# Fitting a minibinder to a TIGR01244 phosphatase

The target, a TIGR01244 family phosphatase from Alphaproteobacteria: MSDFRRVTDEFTTAPQISLADVAEAARLGFRTVINNRPDGEDPAQPSSAEMEAAAKAAGLAYHHIPVRGGPTPDQVEQTRELLSTAEGPILAFCRSGTRSIVTWSLAQATSGARAPDELIGLGRAAGYDLSGVLGG

The starting minibinder, 63 residues long: QPLTRDEFALEFYIRQRGKYVARLRELNARGASESTIRSVRKWVAFYAGYIEFYRRRIEAARQ

Structure prediction before any mutation:
């Protein structure tokens, strides 16, 4: 069973997904996959190349934005641009989904789309504590 | 004069760092645990890096 954790109508985060989960994402109406996990963190994880092939086969756009620890400013900027141009809804993943939702939340806050308190609430509803990065 | 996109982001990160600096000062004054202080110090450093990134971009754009 896929562990997709909806944050908004347009953004969903997840822990590491399988190649089969990509096909499920397409059936559920996702249009874009963002992989926030660096290759090689776990020997059993699918590579970015394998994930990209599965996404392409399922008709989904694919982006690899590998976040190590916290996102860099360049990665937040890349995510801001992607959120404004990509076909939604978006499914993003890393090991736990945390790096994905943190990167998304900073992109949201710095674009002015949502205030930090709103983002903390959305994160909590999806099972993530964003108060450390946004709450002070 | 409206803020540019980068200026808006810079103001956000300055405010974020400021919140954690103030929190760090309070935690140190209370003698909070080392792990709590380390966690907050991490966010101060994280946002300091973002501030430097946007300051450089804004300065470069004024060429």
């Amino acid at each position: 069973m896929s562990d997709f954790r909806r944050v908004t109508d347009e953004f969903t985060t997840a822990p590491q997904i399988s190649l089969a989960d990509v096909a499920e994402a397409a059936r559920l109406g996702f249009r874009t996959v963002i992989n926030n996990r660096p290759d090689g963190e776990d020997p059993a994880q699918p590579s970015s190349a394998e994930m990209e092939a599965a996404a392409k086969a399922a008709g989904l756009a694919y982006h690899h934005i590998p976040v190590r620890g916290g996102p860099t400013p360049d990665q937040v900027e890349q995510t801001r641009e992607l959120l404004s141009t990509a076909e939604g809804p978006i499914l993003a993943f890393c090991r736990s989904g945390t790096r994905s939702i943190v990167t998304w939340s900073l992109a949201q806050a710095t674009s002015g789309a949502r205030a930090p308190d709103e983002l903390i609430g959305l994160g909590r509803a999806a099972g993530y504590d964003l108060s450390g990065v946004l709450g002070g | 004069q409206p803020l540019t996109r980068d200026e808006f982001a810079l103001e956000f990160y300055i405010r974020q760092r400021g919140k954690y600096v103030a929190r760090l000062r309070e935690l140190n004054a209370r003698g909070a645990s080392e792990s709590t202080i380390r966690s907050v110090r991490k966010w101060v450093a994280f946002y300091a890096g973002y501030i430097e990134f946007y300051r450089r971009r804004i300065e470069a754009a004024r060429q």

The site spanned three patches of the target. One ran from Gly70 to Arg80 and included Pro73, Val76 and the acidic Glu77. Another lay around Leu106, Ala109 and Thr110, and the third was the tail, Gly132 to Gly136. The binder's first helix mainly faced Thr110 and the tail, while its second stretched from the tail to Glu77.

All structures and changes in binding here were predictions, not measurements. Every mutation was in the binder, and each mutant was built on the current lead, the best design up to that point.

## The two helices

The first mutant combined Phe12Glu, Tyr20Leu, Tyr54Phe and Arg57His. Phe12 had rested on the target's Ala109 and Thr110, Tyr20 had hydrogen-bonded to the tail's backbone, and Tyr54 and Arg57 had held its Glu77 by a hydrogen bond and a salt bridge. Against the starting design, the prediction went heavily the original's way. No reliable pose emerged. A charge on a largely nonpolar patch and the loss of polar partners were both plausible causes.

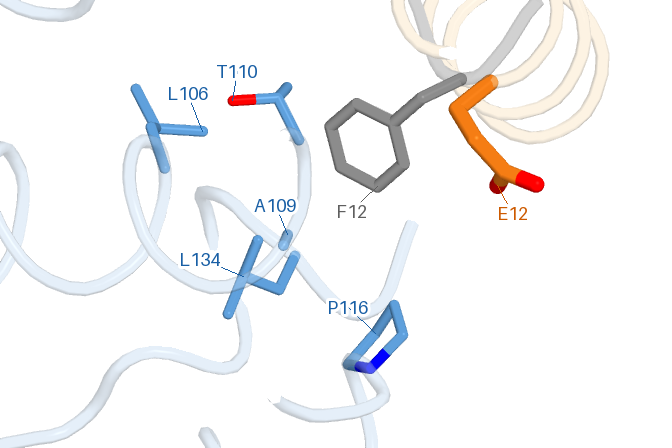
Phe12Glu near the target's Leu106, Ala109 and Thr110, with the old side chain gray, the new one orange and target residues blue. Each close-up shows one of several predicted models, with close polar atoms joined by dashes; the text follows the consensus of the predictions, so the two can differ.

Tyr20Glu came next, with Tyr50Ile. Tyr20 had bonded to the backbone of the target's Gly132 and Val133, while Tyr50 had covered its Thr72, Pro73 and Val76 and bonded to the backbone of Pro71 and Thr72. Modelling suggested this pair would make the binder far less potent. Its position on the target became uncertain, perhaps because neither replacement could match a tyrosine's reach.

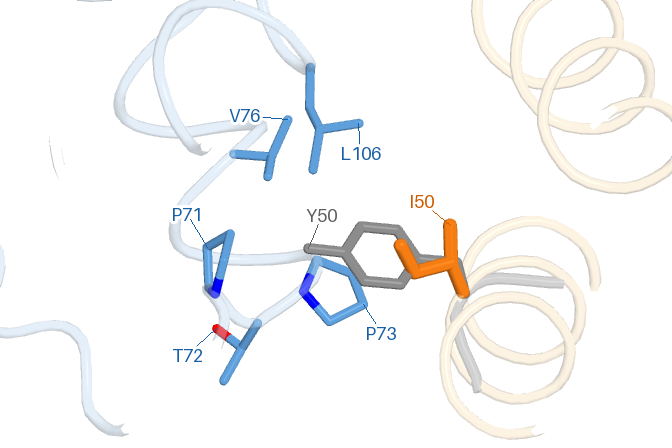
Tyr50Ile beside the target's Thr72, Pro73 and Val76.

Gln16Arg was paired with Tyr50Phe. Gln16 had hydrogen-bonded to the backbone of the target's Val133 and Leu134, and Tyr50 had offered both ring and hydroxyl to the Pro73 patch. The computed result was tighter binding, and this mutant became the current lead.

Arg16 bonded along the target's backbone from Gly132 to Gly135 and leaned on Leu134. Arginine's long arm and multiple hydrogen-bond donors suit exposed carbonyls, which may explain the gain. Phe50 kept the ring's packing without the hydroxyl's bonds. Elsewhere, the binder's Phe12 gained contact with the target's Leu106 and Leu134, and its Lys19 lost a backbone bond. The two mutations' shares could not be separated.

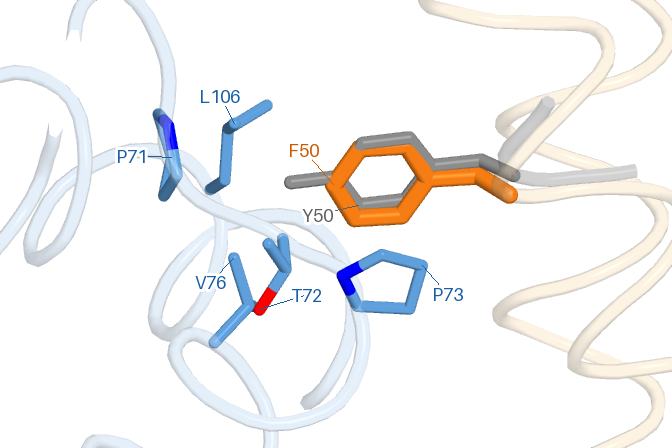
Tyr50Phe with the target's Pro71, Thr72, Pro73 and Val76.

## The Pro73 patch and the tail

Phe46Met and Phe50Thr replaced neighboring rings, one lying on the target's Gly70, Pro71 and Leu106, the other on its Thr72, Pro73 and Val76. What they produced was much weaker predicted binding. Met46 only grazed Pro71, and Thr50 retained just Pro73. The patch seemed to need broad side chains to cover it.

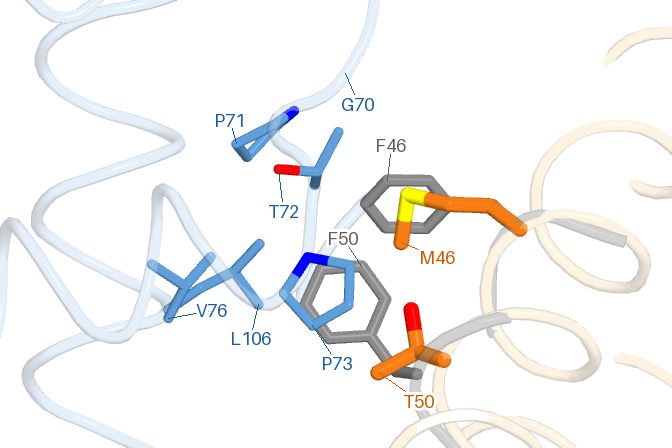
Phe50Thr and Phe46Met near the target's Pro71, Pro73, Val76 and Leu106.

Another mutant changed those same rings with Phe46Trp and Phe50Ile, adding Phe8Tyr and Ala9Gln. Phe8 and Ala9 had both touched the target's Thr110, and Phe8 also its Gly112. In the computed comparison, the current lead won by a wide margin. The mutant had no dependable pose, although crowding at positions 9 and 46 or lost coverage at 50 could have contributed.

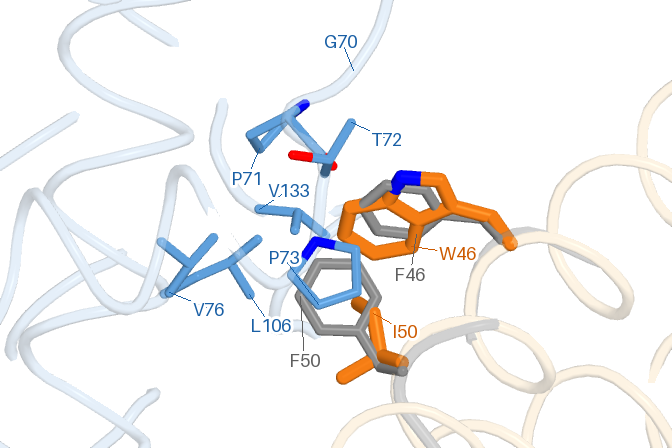
Phe46Trp and Phe50Ile by the target's Pro71, Pro73 and Leu106.

Lys19His and Gly49Arg sat at the rim, where Lys19 lay against the target's Gly136 and Gly49 just brushed its Pro73. They were expected to leave the binder about equally potent, and the lead was unchanged. Both new residues made the same contacts as the old, suggesting that these edge positions had room for variation.

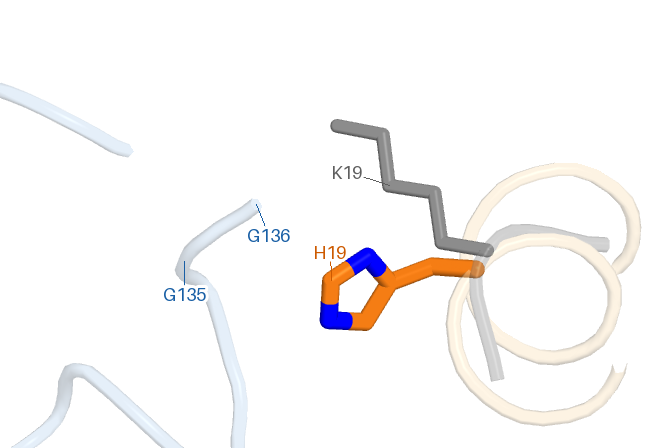
Lys19His next to the target's Gly135 and Gly136.

Tyr20Phe, Phe46Tyr, Tyr47Arg and Arg57Lys were tried together. Tyr20 and Tyr47 had bonded to the backbone of the target's Gly132 and Val133, respectively. Phe46 had reached its Leu106, and Arg57 had paired with its Glu77. Binding was computed to be far weaker.

Phe20 lay against the tail, Arg47 bonded to it, and Lys57 kept the salt bridge. Tyr46 gained a backbone bond to Pro71 but lost Leu106, while the binder's Phe12 lost both Leu106 and Leu134. The new hydrogen bonds apparently could not repay the lost nonpolar packing.

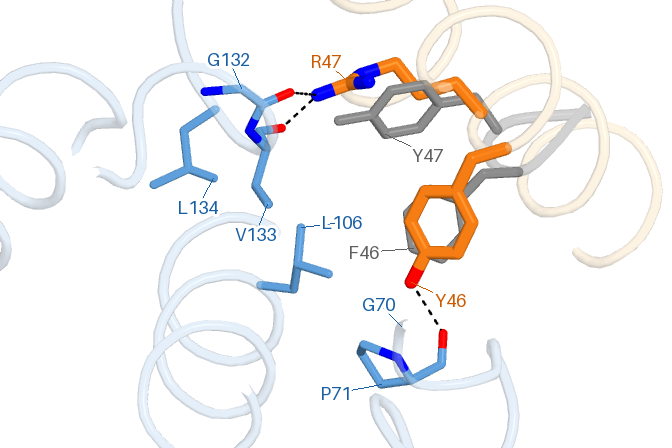
Phe46Tyr and Tyr47Arg among the target's Pro71, Leu106, Gly132 and Val133.

The next mutant carried Glu11Leu, Lys19His, Tyr20Phe and Trp43Met. Glu11 had made no lasting contact, while the others had met the target's tail: Lys19 at Gly136, Tyr20 at Gly132, and Trp43 at Gly132 and Val133. The predicted effect was essentially unaltered binding, so the lead stayed. Leu11 remained uninvolved, His19 kept Gly136, and Phe20 and Met43 only skimmed Gly132. Tyr20's hydroxyl and Trp43's bulk therefore looked dispensable, at least in this combination.

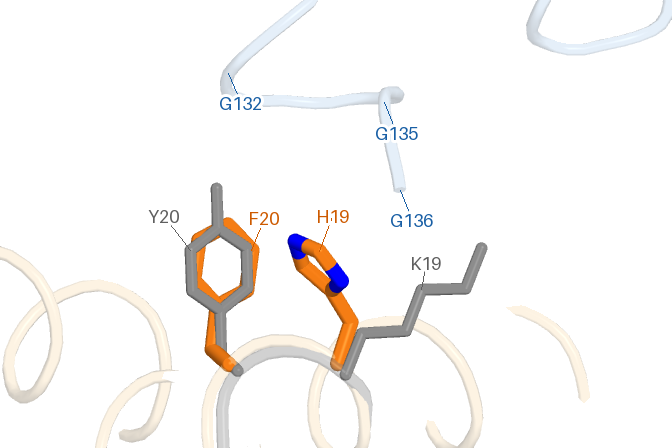
Lys19His and Tyr20Phe near the target's Gly132, Gly135 and Gly136.

Ala9Gln, Arg16Tyr, Tyr47Trp and Phe50Met spanned the site. Ala9 had touched the target's Thr110, Arg16 and Tyr47 had bonded to its tail, and Phe50 had covered the Pro73 patch. Set against this mutant, the current lead had a large predicted advantage. No trustworthy pose was found. Losing arginine's backbone bonds and the ring at 50 were both reasonable suspects.

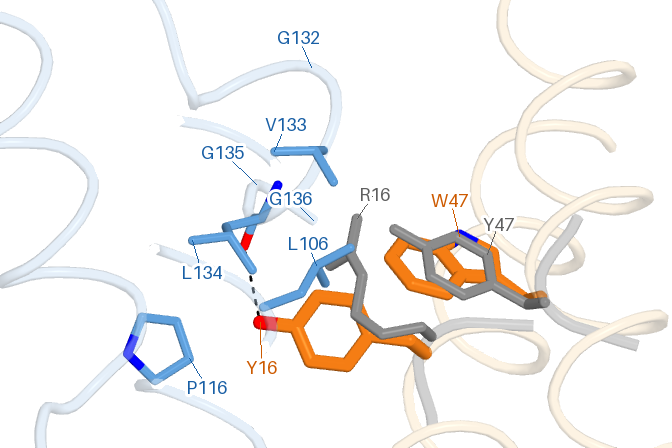
Arg16Tyr and Tyr47Trp along the target's tail, Gly132 to Gly136.

## Around Glu77 and Thr110

Phe53Ile and Arg57His altered the far end of the second helix. Phe53 had lain across the target's Pro73, Asp74 and Glu77, and Arg57 had formed a salt bridge with Glu77. The pair was predicted to render the binder much less potent. Ile53 kept only Pro73, and His57 had no stable contact. Histidine, shorter and usually neutral, was probably a poor substitute for arginine opposite a carboxylate.

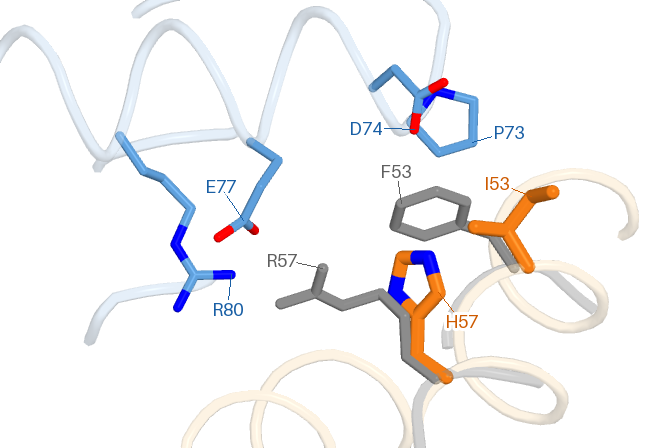
Phe53Ile and Arg57His facing the target's Pro73, Asp74 and Glu77.

Phe8Tyr, Phe12His, Tyr20Phe and Phe50Met followed. Phe8 had sat on the target's Thr110 and Gly112, and Phe12 among its Leu106, Ala109, Thr110 and Leu134. Tyr20 had bonded to the tail, and Phe50 had covered the Pro73 patch. The calculation gave much weaker binding, with no convincing pose. Since Tyr20Phe had been tolerated earlier, a polar ring at 12 or a flexible chain at 50 seemed a likelier cause.

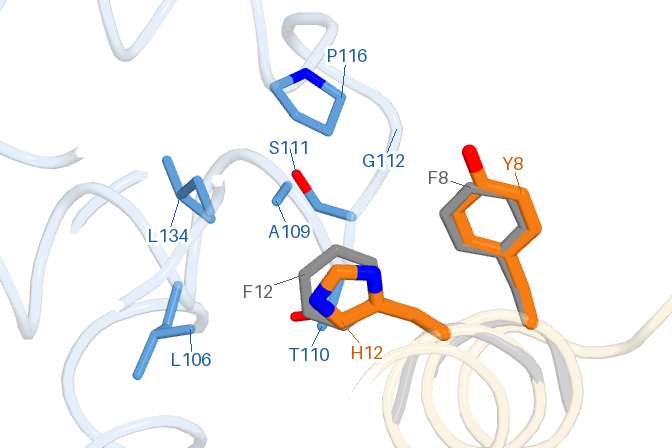
Phe12His and Phe8Tyr by the target's Leu106, Thr110, Gly112 and Leu134.

Arg5Gln was combined with Phe50Leu. Arg5 had pressed against the target's Arg80, placing positive charges close together, and Phe50 had spanned its Thr72, Pro73 and Val76. The outcome was a steep fall in predicted binding, and the pose was unresolved. Removing the charge repulsion might have been expected to help, so suspicion fell on leucine failing to replace the flat ring, though that change was not isolated.

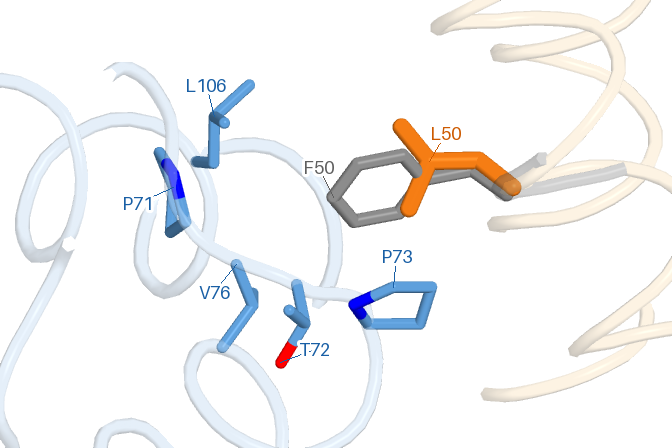
Phe50Leu beside the target's Thr72, Pro73 and Val76.

Phe8Leu and Phe53Met exchanged rings at opposite sides of the site, one on the target's Thr110 and Gly112, the other on its Pro73, Asp74 and Glu77. Head to head, the prediction strongly favored the current lead. Leu8 made no persistent contact, and Met53 lost Glu77. The binder's Ala9 and Phe12 also lost some packing. Being hydrophobic did not seem sufficient without an aromatic ring's breadth.

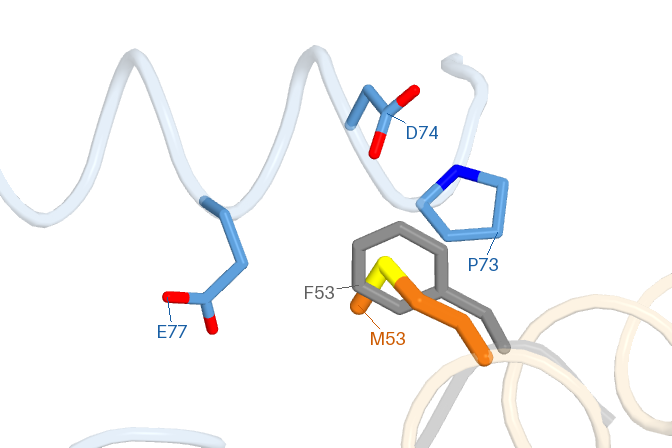
Phe53Met with the target's Pro73, Asp74 and Glu77.

Arg5His, Lys19His, Tyr47Phe and Gly49Arg came as a set. Arg5 had sat against the target's like-charged Arg80, Lys19 had touched its Gly136, Tyr47 had bonded to the backbone of its Val133, and Gly49 had grazed its Pro73. The model suggested a more potent binder, and this mutant took over as the current lead.

His5 hydrogen-bonded to the target's Glu77 and Arg80 and the backbone of its Thr110. A neutral histidine can both donate and accept hydrogen bonds, which suits a spot between opposite charges. Phe47 traded its backbone bond for packing on Val133, His19 bonded to the backbone of Gly136, and Arg49 remained peripheral. Because Lys19His with Gly49Arg had tied earlier, the gain probably came from Arg5His, Tyr47Phe or both.

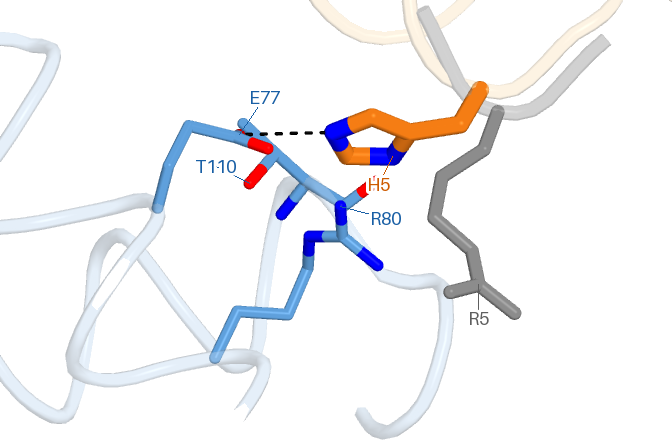
Arg5His among the target's Glu77, Arg80 and Thr110.

## Along the first helix and across to the second

Arg16Tyr and His19Leu both faced the target's tail. Arg16 had been bonding to the backbone of Gly132, Val133 and Gly135, and His19 to that of Gly136. Far weaker binding was computed for the pair. Tyr16 bonded only to Leu134, Leu19 merely rested on Gly136, and the binder shifted. The tail's exposed backbone likely needed more hydrogen-bond donors than these replacements supplied.

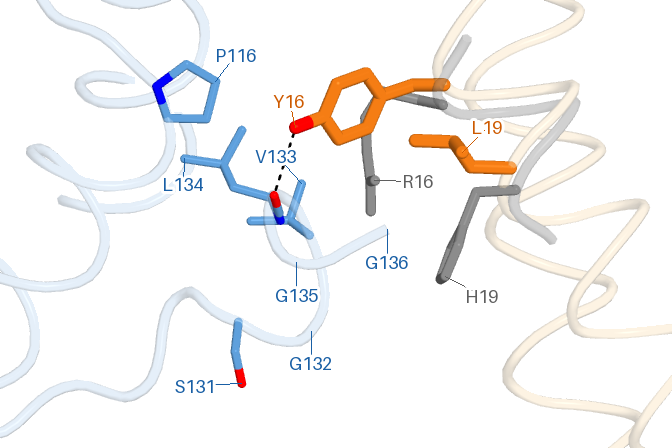
Arg16Tyr and His19Leu along the target's Gly132 to Gly136.

His5Asn, Phe53Trp, Tyr54Asn and Arg57Met all changed residues touching the target's Glu77. His5 and Tyr54 had hydrogen-bonded to it, Phe53 had packed against it, and Arg57 had supplied the salt bridge. What resulted was greatly weakened predicted binding. The mutant could not be placed reliably, plausibly because the network around Glu77 had been dismantled.

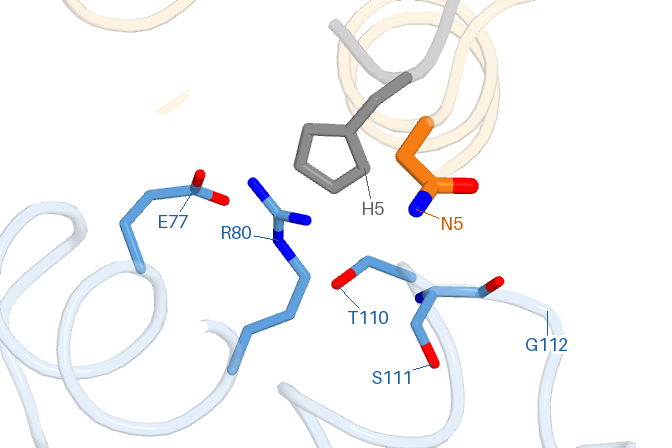
His5Asn near the target's Glu77, Arg80 and Thr110.

Phe12Val and Phe46Leu replaced rings that shared the target's Leu106. Phe12 had also touched its Ala109, Thr110 and Leu134, and Phe46 its Gly70 and Pro71. On predicted binding, the advantage lay overwhelmingly with the current lead. Val12 only brushed Ala109, Leu46 only brushed Pro71, and the binder's His5, Arg16 and Phe47 each lost contacts. The smaller side chains probably left a gap in the middle of the interface.

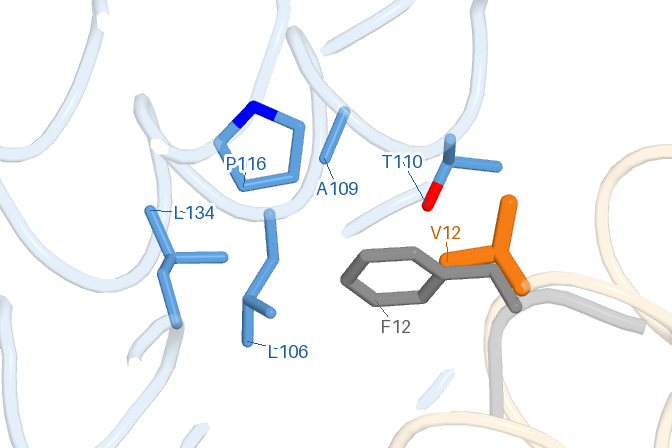
Phe12Val by the target's Leu106, Ala109, Thr110 and Leu134.

## What this target wants

The best design carried Arg5His, Gln16Arg, Lys19His, Tyr47Phe, Gly49Arg and Tyr50Phe. It had a confidently modelled interface and was predicted to bind far better than the start.

Its sequence: QPLTHDEFALEFYIRRRGHYVARLRELNARGASESTIRSVRKWVAFFARFIEFYRRRIEAARQ

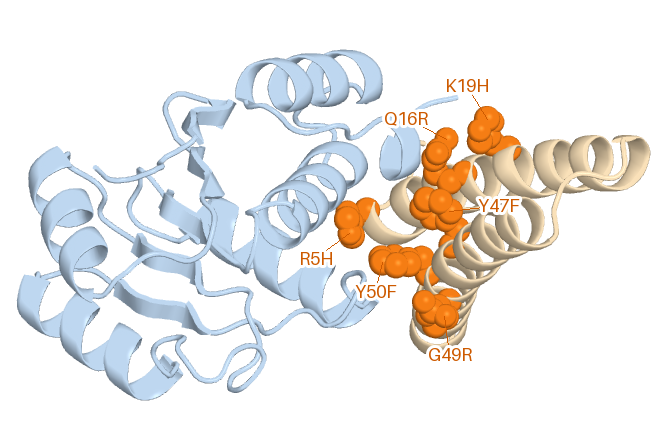
The final complex, with the target pale blue, the binder pale orange and the side chains changed from the start as orange spheres.

The predictions favored an aromatic core on the binder: Phe12 and Phe46 around the target's Leu106, Phe50 and Phe53 over its Pro73, and Phe8 beside its Thr110. Around that core, they favored Arg16 donating hydrogen bonds to the tail's backbone, Phe47 packing on the target's Val133, and His5 bridging its Glu77 and Arg80, with Tyr54 and Arg57 also holding Glu77. Binder positions 11, 19, 20, 43 and 49 appeared more forgiving.

Mutations always came in groups, so these preferences remained inferences. Still, the predictions argued against shrinking the core rings or swapping them for aliphatic chains, putting polar residues at position 12, giving up the arginine at 16, or stripping the target's Glu77 of its partners.